Engineer: The target is an ArsR family transcriptional regulator from Candidatus Diapherotrites archaeon: MKQIPNSLFVEFLGDYPLIRVLDFLIENRIFDYSKKDICKYADVSWNTLEDFWDGLEKNGLVTHTRKVGKANMYKLNTANPMANQLIELDKALMKQAMDKLDEHEKVKIVARSH

The starting antibody Fv, its heavy and light chains each numbered sequentially, is: VH: DVQLQESGPSLVKPSQTLSLTCSVTGDSLSINGVSWIRKFPGNRLEYMGYVILFGFTNYNPSLKSRISITRDTSKNQYYLDLNSVTTEDTATYYCANNNLDYWGQGTLVTVSA VL: DIVLTQSPATLSVTPGNSVSLSCRASQSVGSYLHWYQQKSHESPRLLIKYASTLESGIPSRFRGRGRGTRFRLSINSVETEDFGMYFCQQSYGNHPTFGGGTKLEIK

Here is the predicted structure of the unmutated complex.
């Protein structure tokens, strides 16, 4: 099965498990997820997630929301200034990519007309 | 395009701290973090760790007690400090972007009495 | 740590012949397996990312395949410029690890 192309966030910061998890939580920040779901959608093993999860909680980057059955649910803590700066970085990367395309397309059009 | 270059001493005595600098030039928005990798005699590569956004780091557990990777945001420079070196730390040291597709030239560091 | 085992350690080949290099992971890494070439006195050069995606500027004679724990790098019609070290590297685990390398040398 072929790899889905990485987001600009992952490409900029590096394709590490921590970054894949942050990328997923940022993109899906209005929803909460179990750690099992996060492993599945961010393509990270349980053992790898456990290596850094406590750090994410202690630094306040993720927050517990509710319990569904036996599963604890979590989401990106958008009350945390660090989380908001990560969101703004993601937005800035998207804007930069769109601006470069527009400039490149305009330059190509002008060059062809001469 | 991005270019990385390692600098620092080529000879370090045992028990001292090895300190290296990675200088990044080119499009600064394409680099927001650096990885350090070393190649031992015998061609074995070891990933040492990274620093990214706001100073987040991740270190190889085998080095965690001795390693520090830091960043100077004003100079676009990244630093590797490896404490308490021994002759087993003799290697060529590379810095690279975090996706490991842009590498510096490498700098040989010899640890010898 | 996820251990990557490369074989053979050394592979001797006459230019023009094709070769295949092996990388095995101690646990599944999915498709998070990358291949590098390192020639004498040069830095590592990324060849293949995510098991099978050819990096920009790399000749099409290089091909990667595999998933999970077993990966191969193939070089069709080896050229003299291809001699050197080849390393696999995984990015699935919390920190990357490299294989021990395969030396491709002239027969």
């Amino acid at each position: 099965m072929k790899q889905i192309p990485n987001s600009l966030f992952v490409e900029f910061l590096g394709d590490y498990p921590l970054i894949r998890v942050l990328d997923f939580l940022i993109e899906n920040r209005i929803f909460d997820y179990s750690k099992k779901d996060i492993c599945k959608y961010a393509d990270v093993s349980w053992n790898t997630l456990e290596d850094f999860w406590d750090g994410l909680e202690k630094n306040g980057l993720v927050t517990h929301t509710r319990k569904v059955g036996k599963a604890n649910m979590y989401k990106l803590n958008t009350a945390n200034p660090m989380a908001n700066q990560l969101i703004e970085l993601d937005k800035a990367l998207m804007k930069q990519a769109m601006d470069k395309l527009d400039e490149h397309e305009k330059v190509k059009i002008v060059a062809r007309s001469h | 395009d991005v270019q990385l270059q390692e600098s620092g001493p080529s000879l370090v005595k045992p028990s001292q701290t090895l300190s290296l600098t990675c200088s990044v030039t080119g499009d600064s928005l394409s680099i927001n973090g650096v990885s350090w990798i070393r190649k031992f005699p015998g061609n074995r590569l070891e990933y040492m760790g990274y620093v990214i956004l706001f100073g987040f780091t991740n270190y190889n557990p085998s080095l965690k007690s001795r390693i520090s990777i830091t960043r100077d945001t004003s100079k676009n420079q990244y630093y590797l400090d490896l404490n308490s070196v021994t002759t087993e730390d003799t290697a060529t040291y590379y810095c690279a972007n975090n996706n490991l597709d842009y590498w510096g030239q490498g700098t040989l560091v010899t640890v010898s009495a | 740590d996820i251990v990557l085992t490369q074989s053979p350690a050394t592979l001797s080949v006459t230019p023009g012949n094709s070769v295949s290099l092996s990388c095995r992971a101690s646990q599944s890494v999915g498709s998070y397996l990358h291949w590098y070439q390192q020639k004498s006195h040069e830095s590592p050069r990324l060849l293949i990312k995510y098991a099978s995606t050819l990096e920009s500027g790399i000749p099409s004679r290089f091909r990667g395949r595999g998933r999970g724990t077993r990966f191969r790098l193939s070089i069709n019609s080896v050229e003299t410029e291809d001699f050197g070290m080849y390393f696999c590297q995984q990015s699935y685990g919390n920190h990357p690890t490299f294989g021990g390398g395969t030396k491709l040398e002239i027969k």

Analyst: All structures and outcomes here are computed predictions, not experimental measurements.

Engineer: The first design puts aspartate in place of heavy Leu29, a CDR-H1 residue with no stable target contact. Does binding survive intact?

Analyst: Yes, and it is predicted to improve, so this becomes the template. Asp29 only grazes target Phe12, and heavy Asn99 loses a hydrogen bond to the target backbone, so the contacts do not explain the gain.

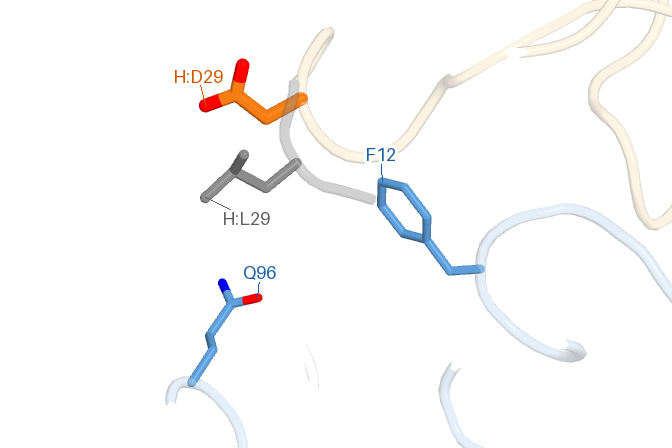
Aspartate (orange) in place of heavy Leu29 (gray), with target Phe12 and Gln96 (blue). In every panel, a dashed line is a polar contact in that particular model; the text counts only contacts that most of the models share.

Engineer: In CDR-H2, heavy Tyr50 rests against target Tyr16, and heavy Ile52 against target Ile19. With asparagine in place of Tyr50 and leucine in place of Ile52, is the antibody a weaker or stronger partner?

Analyst: Far weaker, the predictions suggest, with no reliable binding arrangement. Disturbed packing may be responsible, but neither change can be singled out.

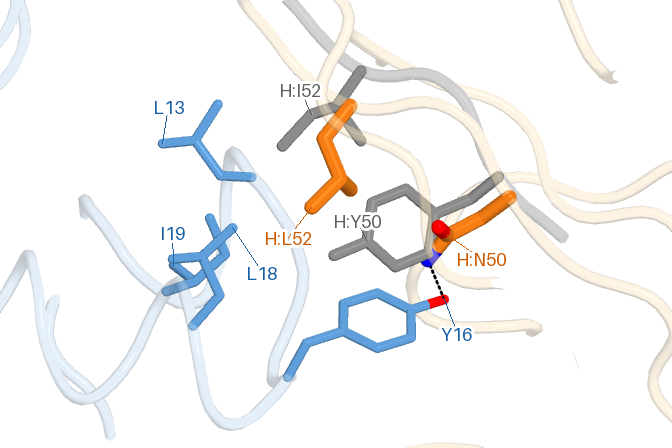
Heavy Asn50 and Leu52, with target Tyr16 and Ile19.

Engineer: Light Asn94 in CDR-L3 touches target Thr48. How does aspartate in its place compare with the template?

Analyst: Its predicted affinity falls far short, and its placement is uncertain. The new negative charge may be repelled by nearby target Asp51.

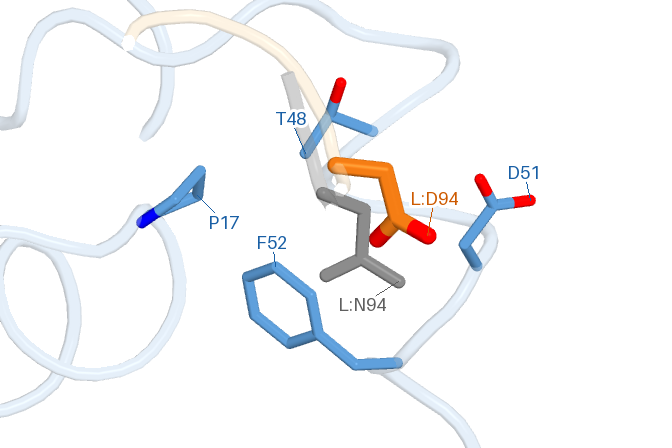
Aspartate in place of light Asn94, with target Thr48 and Asp51.

Engineer: Heavy Asn32 in CDR-H1 lies against target Phe12. Does binding survive histidine in its place?

Analyst: It weakens in the prediction. Histidine still meets Phe12, so the contacts offer no clear reason.

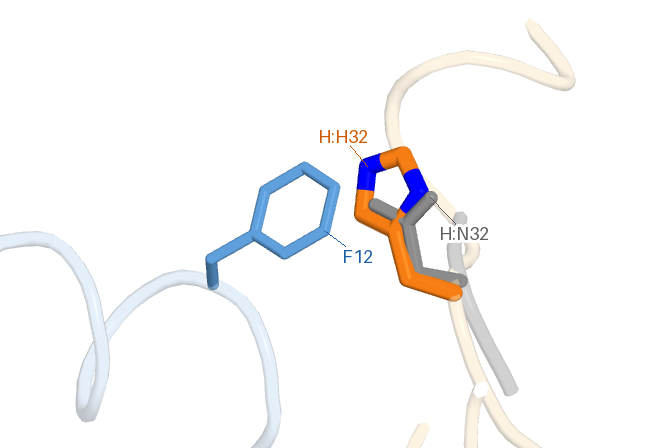
Histidine in place of heavy Asn32, with target Phe12.

Engineer: Light Tyr32 in CDR-L1 touches target Arg20 and hydrogen-bonds to target Asp43, while light Tyr50 in CDR-L2 bonds to target Asn6 and Asp15. Is a design with glutamate in place of Tyr32 and arginine in place of Tyr50 weaker or stronger?

Analyst: Much weaker, as modelled, and no dependable complex emerges. Flexible charged chains probably substitute poorly for two rings that both pack and hydrogen-bond.

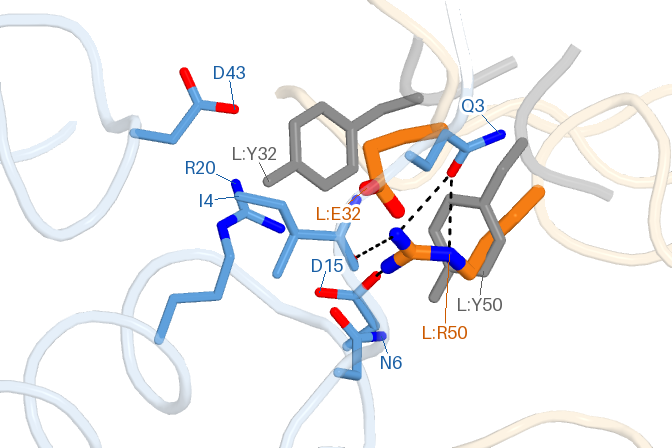
Light Glu32 and Arg50, with target Asn6, Asp15, Arg20 and Asp43.

Engineer: How does aspartate alone, in place of that same light Tyr32, compare with the template?

Analyst: It falls short in computed affinity. It forms a salt bridge with target Arg20 but sits close to target Asp15 and Asp43. Repulsion and the missing ring likely outweigh both the bridge and new light-chain contacts at the target's N-terminus.

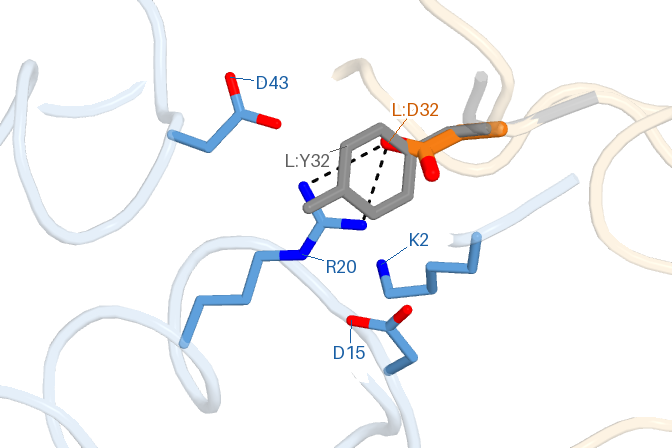
Aspartate in place of light Tyr32, with target Asp15, Arg20 and Asp43.

Engineer: Does binding survive tyrosine in place of heavy Asn32, the neighbour of target Phe12?

Analyst: Yes, predicted binding is about the same, and the template stays. The ring reaches target Phe12, Leu13, Leu89 and Leu93, but light Ser91 loses its backbone hydrogen bond to target Arg20, perhaps offsetting the extra packing.

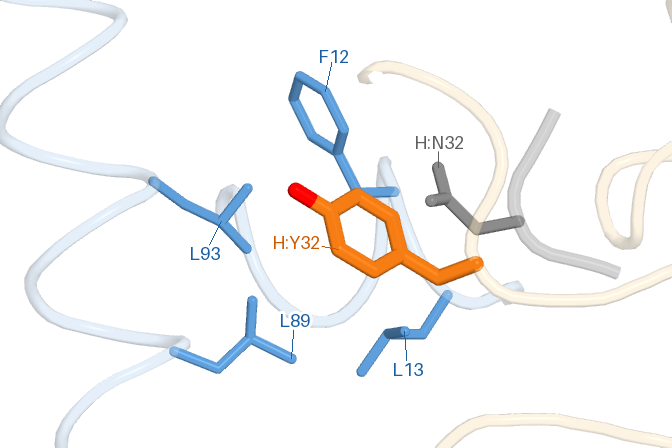
Tyrosine in place of heavy Asn32, with target Phe12, Leu13, Leu89 and Leu93.

Engineer: Light Tyr92 in CDR-L3 leans on target Asp43 and Ser45. Does leucine in its place make a weaker or stronger partner?

Analyst: Weaker, by prediction. Leucine only brushes target Pro17, Arg20 and Asp43, which suggests it cannot cover this surface as a flat ring does.

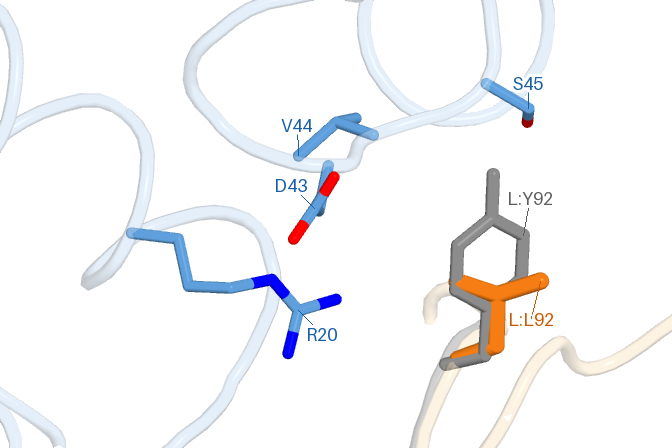
Leucine in place of light Tyr92, with target Arg20, Asp43 and Ser45.

Engineer: Light Tyr50 bonds to target Asn6 and Asp15, and the backbone of light Ser91, in CDR-L3, to target Arg20. How does a design with aspartate in place of Tyr50 and glutamate in place of Ser91 compare?

Analyst: It is expected to bind far less well than the template, and its position is unresolved. Two added acids near target Asp15 plausibly cause repulsion.

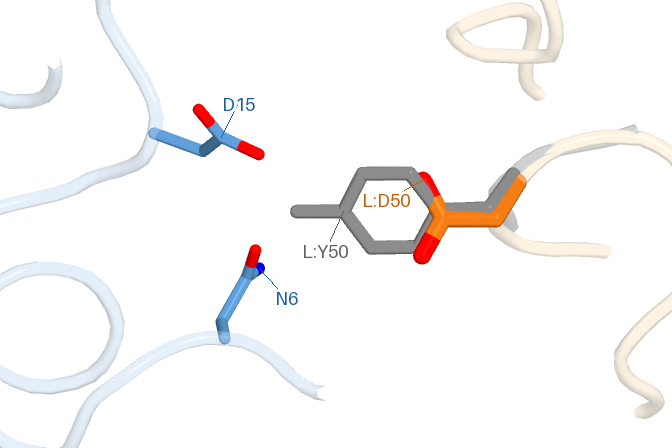
Light Asp50, with target Asn6 and Asp15, the variant laid onto the earlier design's pose.

Engineer: Light Tyr32 contacts target Arg20 and Asp43, and light Tyr92 contacts target Asp43 and Ser45. Does binding survive serine in place of Tyr32 with lysine in place of Tyr92?

Analyst: No, modelled binding drops sharply, leaving no trustworthy arrangement. Removing both rings around Asp43 probably costs too much packing.

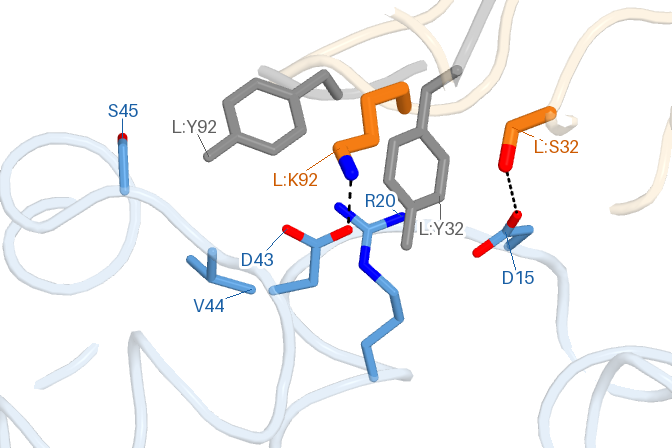
Light Ser32 and Lys92, with target Arg20, Asp43 and Ser45.

Engineer: Heavy Ser35 in CDR-H1 hydrogen-bonds to target Tyr16. Is the antibody weaker or stronger with tyrosine in its place?

Analyst: Far weaker in the prediction, with no settled fit. A bulky ring likely crowds the space that Tyr16 occupies.

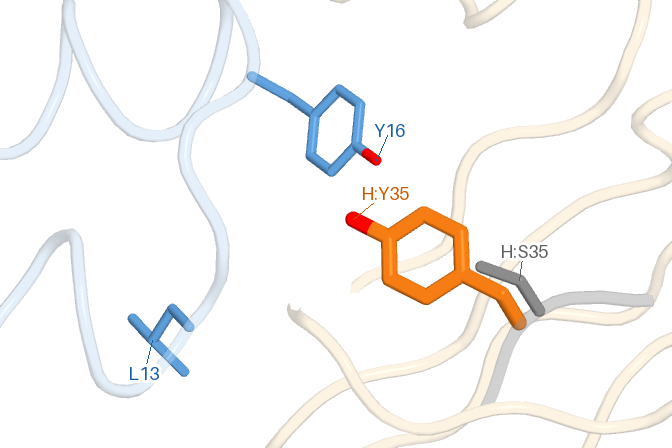
Tyrosine in place of heavy Ser35, with target Leu13 and Tyr16.

Engineer: Light Ser91 holds target Arg20 through its backbone. How does arginine in its place compare with the template?

Analyst: It outperforms the template in predicted affinity and replaces it. Arg91 keeps that bond, adds one to the backbone of target Asp15 and lies against target Tyr16. Its reach probably helps, and its positive charge may suit the acidic surroundings.

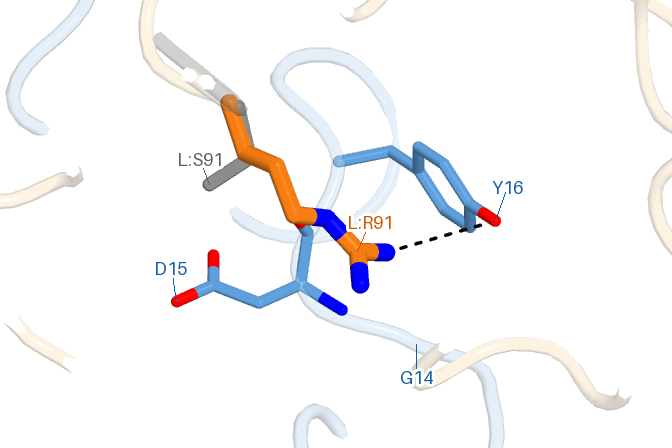
Arginine in place of light Ser91, with target Gly14, Asp15 and Tyr16.

Engineer: Heavy Phe56 in CDR-H2 nestles among target Leu18, Leu22, Leu61 and Leu86. Light Tyr92 covers target Asp43 to Ser45 and bonds to target Arg20 and Ser45. Does binding survive aspartate in place of Phe56 with phenylalanine in place of Tyr92?

Analyst: No, it is predicted to weaken greatly, and the geometry is uncertain. Burying a charge among leucines seems the likelier cause, though this design alone cannot separate the changes.

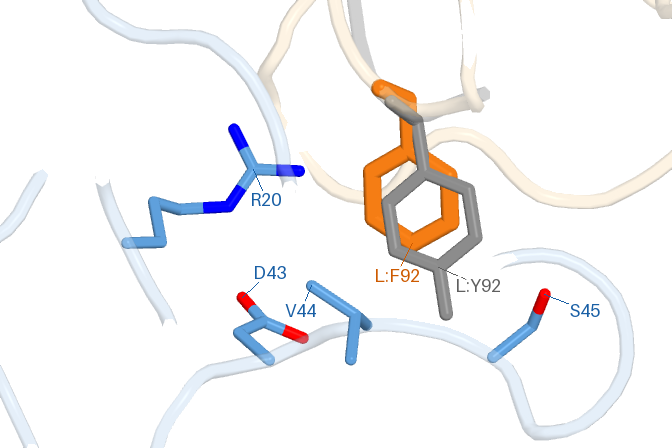
Light Phe92, with target Arg20, Asp43 and Ser45, the variant laid onto the earlier design's pose.

Engineer: Does phenylalanine in place of heavy Asn32, against target Phe12, give a weaker or stronger partner?

Analyst: Apparently neither, as computed, so the template stands. The ring adds target Leu13 and Leu89, while heavy Asn98 in CDR-H3 stops packing against Leu13, possibly an even trade.

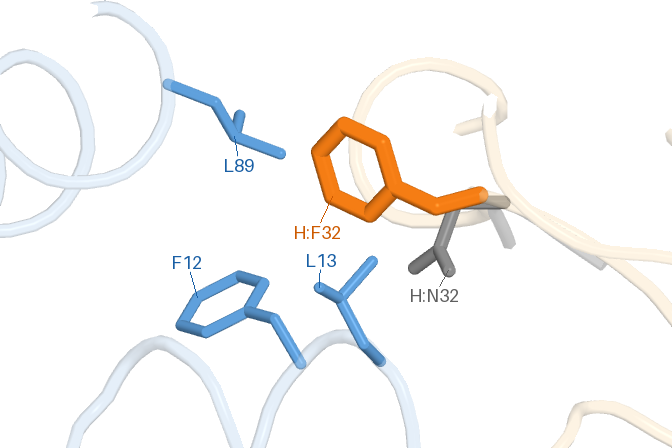
Phenylalanine in place of heavy Asn32, with target Phe12, Leu13 and Leu89.

Engineer: Heavy Phe54 in CDR-H2 sits against target Met82, Gln85 and Leu86. How does tyrosine in its place compare?

Analyst: Its expected affinity falls short of the template's. It touches the same residues, so the added hydroxyl may be unwelcome on this largely nonpolar patch.

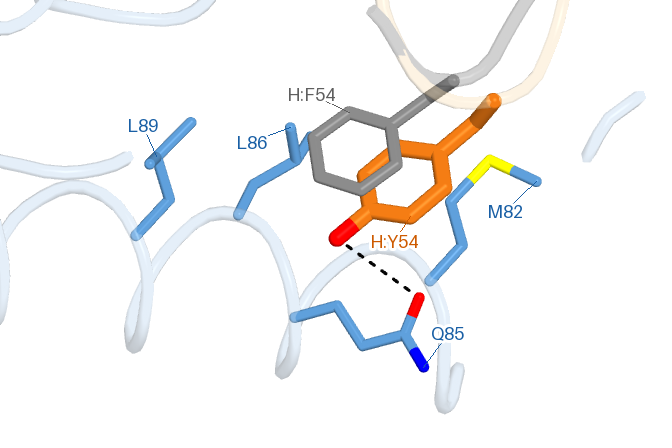
Tyrosine in place of heavy Phe54, with target Met82, Gln85 and Leu86.

Engineer: Light Tyr50 packs against and bonds to target Asp15, and light Pro96 in CDR-L3 touches target Tyr16. Does binding survive phenylalanine in place of Tyr50 with lysine in place of Pro96?

Analyst: No, predicted binding is far weaker. Phe50 only skims target Asn6 and Asp15, and although Lys96 still meets Tyr16, light Arg91 no longer does. Both the missing hydroxyl and the long lysine could contribute.

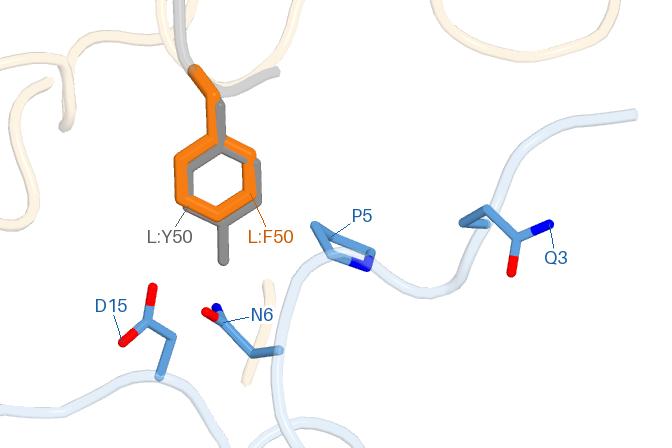
Phenylalanine in place of light Tyr50, with target Asn6 and Asp15.

Engineer: Heavy Asn32 touches target Phe12, and heavy Tyr50 touches target Tyr16. Is a design with phenylalanine in place of Asn32 and proline in place of Tyr50 weaker or stronger?

Analyst: Stronger, the predictions indicate, and both changes enter the template. Phe32 meets target Phe12 and Leu13, Pro50 keeps the Tyr16 contact, and neighbouring contacts shift. Since Phe32 alone makes little difference, the gain seems to need proline, by itself or with Phe32, perhaps because Tyr16 has more room.

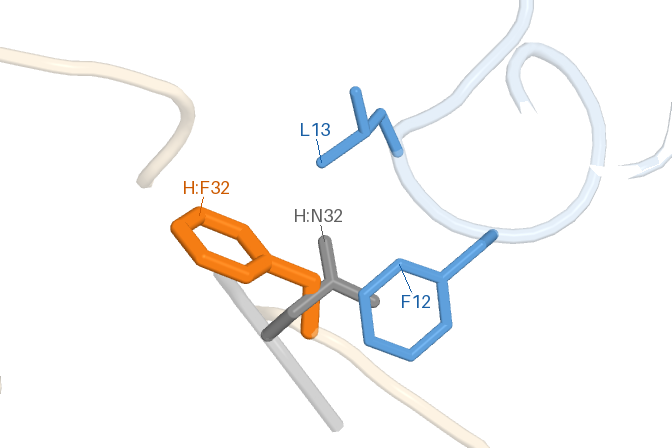
Phenylalanine in place of heavy Asn32, with target Phe12 and Leu13.

Engineer: Light Tyr92 rests on target Ser45 and bonds to its backbone and to target Arg20. How does phenylalanine alone in its place compare?

Analyst: It matches the template closely in modelled affinity and is not carried forward. The packing and the backbone bond to Arg20 remain, so the lost bond to Ser45 looks dispensable. That also points to heavy Asp56 as the trouble in the earlier pairing.

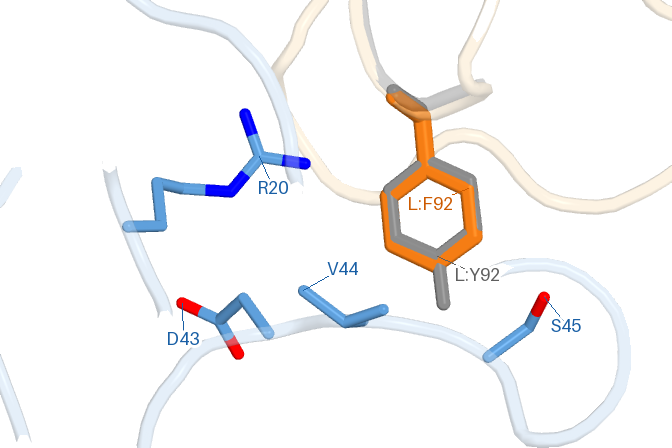
Phenylalanine in place of light Tyr92, with target Arg20, Asp43, Val44 and Ser45.

Engineer: Which design is best overall?

Analyst: The one with heavy Asp29, Phe32 and Pro50 and light Arg91. It is predicted to bind far better than the start, with a confidently modelled interface: VH: DVQLQESGPSLVKPSQTLSLTCSVTGDSDSIFGVSWIRKFPGNRLEYMGPVILFGFTNYNPSLKSRISITRDTSKNQYYLDLNSVTTEDTATYYCANNNLDYWGQGTLVTVSA VL: DIVLTQSPATLSVTPGNSVSLSCRASQSVGSYLHWYQQKSHESPRLLIKYASTLESGIPSRFRGRGRGTRFRLSINSVETEDFGMYFCQQRYGNHPTFGGGTKLEIK

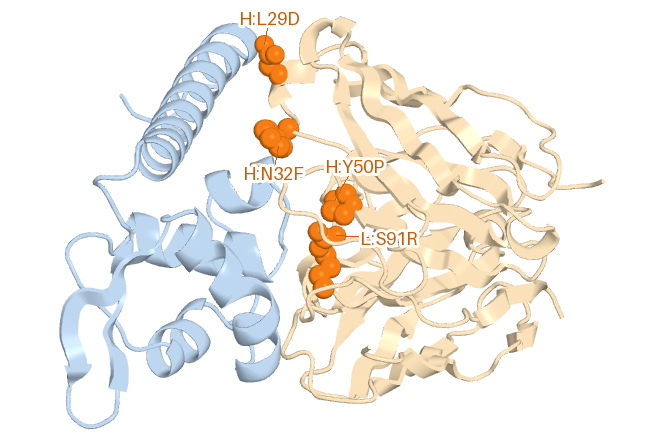
The final complex, with the target pale blue, the antibody pale orange and the changed side chains as orange spheres.

Engineer: What does this target want from a binder?

Analyst: The predictions favor a snug pocket for target Tyr16, with hydrogen bonds from heavy Ser35, Tyr47 and the Asn98 backbone, and walls formed by heavy Pro50 and Ile52 and light Arg91 and Pro96. Heavy Asn98 and Asn99 also grip the adjacent target backbone.

On the target's nonpolar surface, including Leu13, Leu18, Met82 and Leu86, they favor hydrophobic heavy Leu53, Phe54 and Phe56. Phenylalanine fits at heavy 32 but brings no clear gain alone, and heavy Asp29 helps for reasons the contacts leave open.

Around target Asp15, Arg20 and Asp43, they favor tyrosines at light 32 and 50, arginine at light 91 and an aromatic ring at light 92, with or without its hydroxyl. They argue against acids on this light-chain face, stripping away its rings, bulk at heavy 35, histidine at heavy 32, and added polarity at heavy 54 or 56.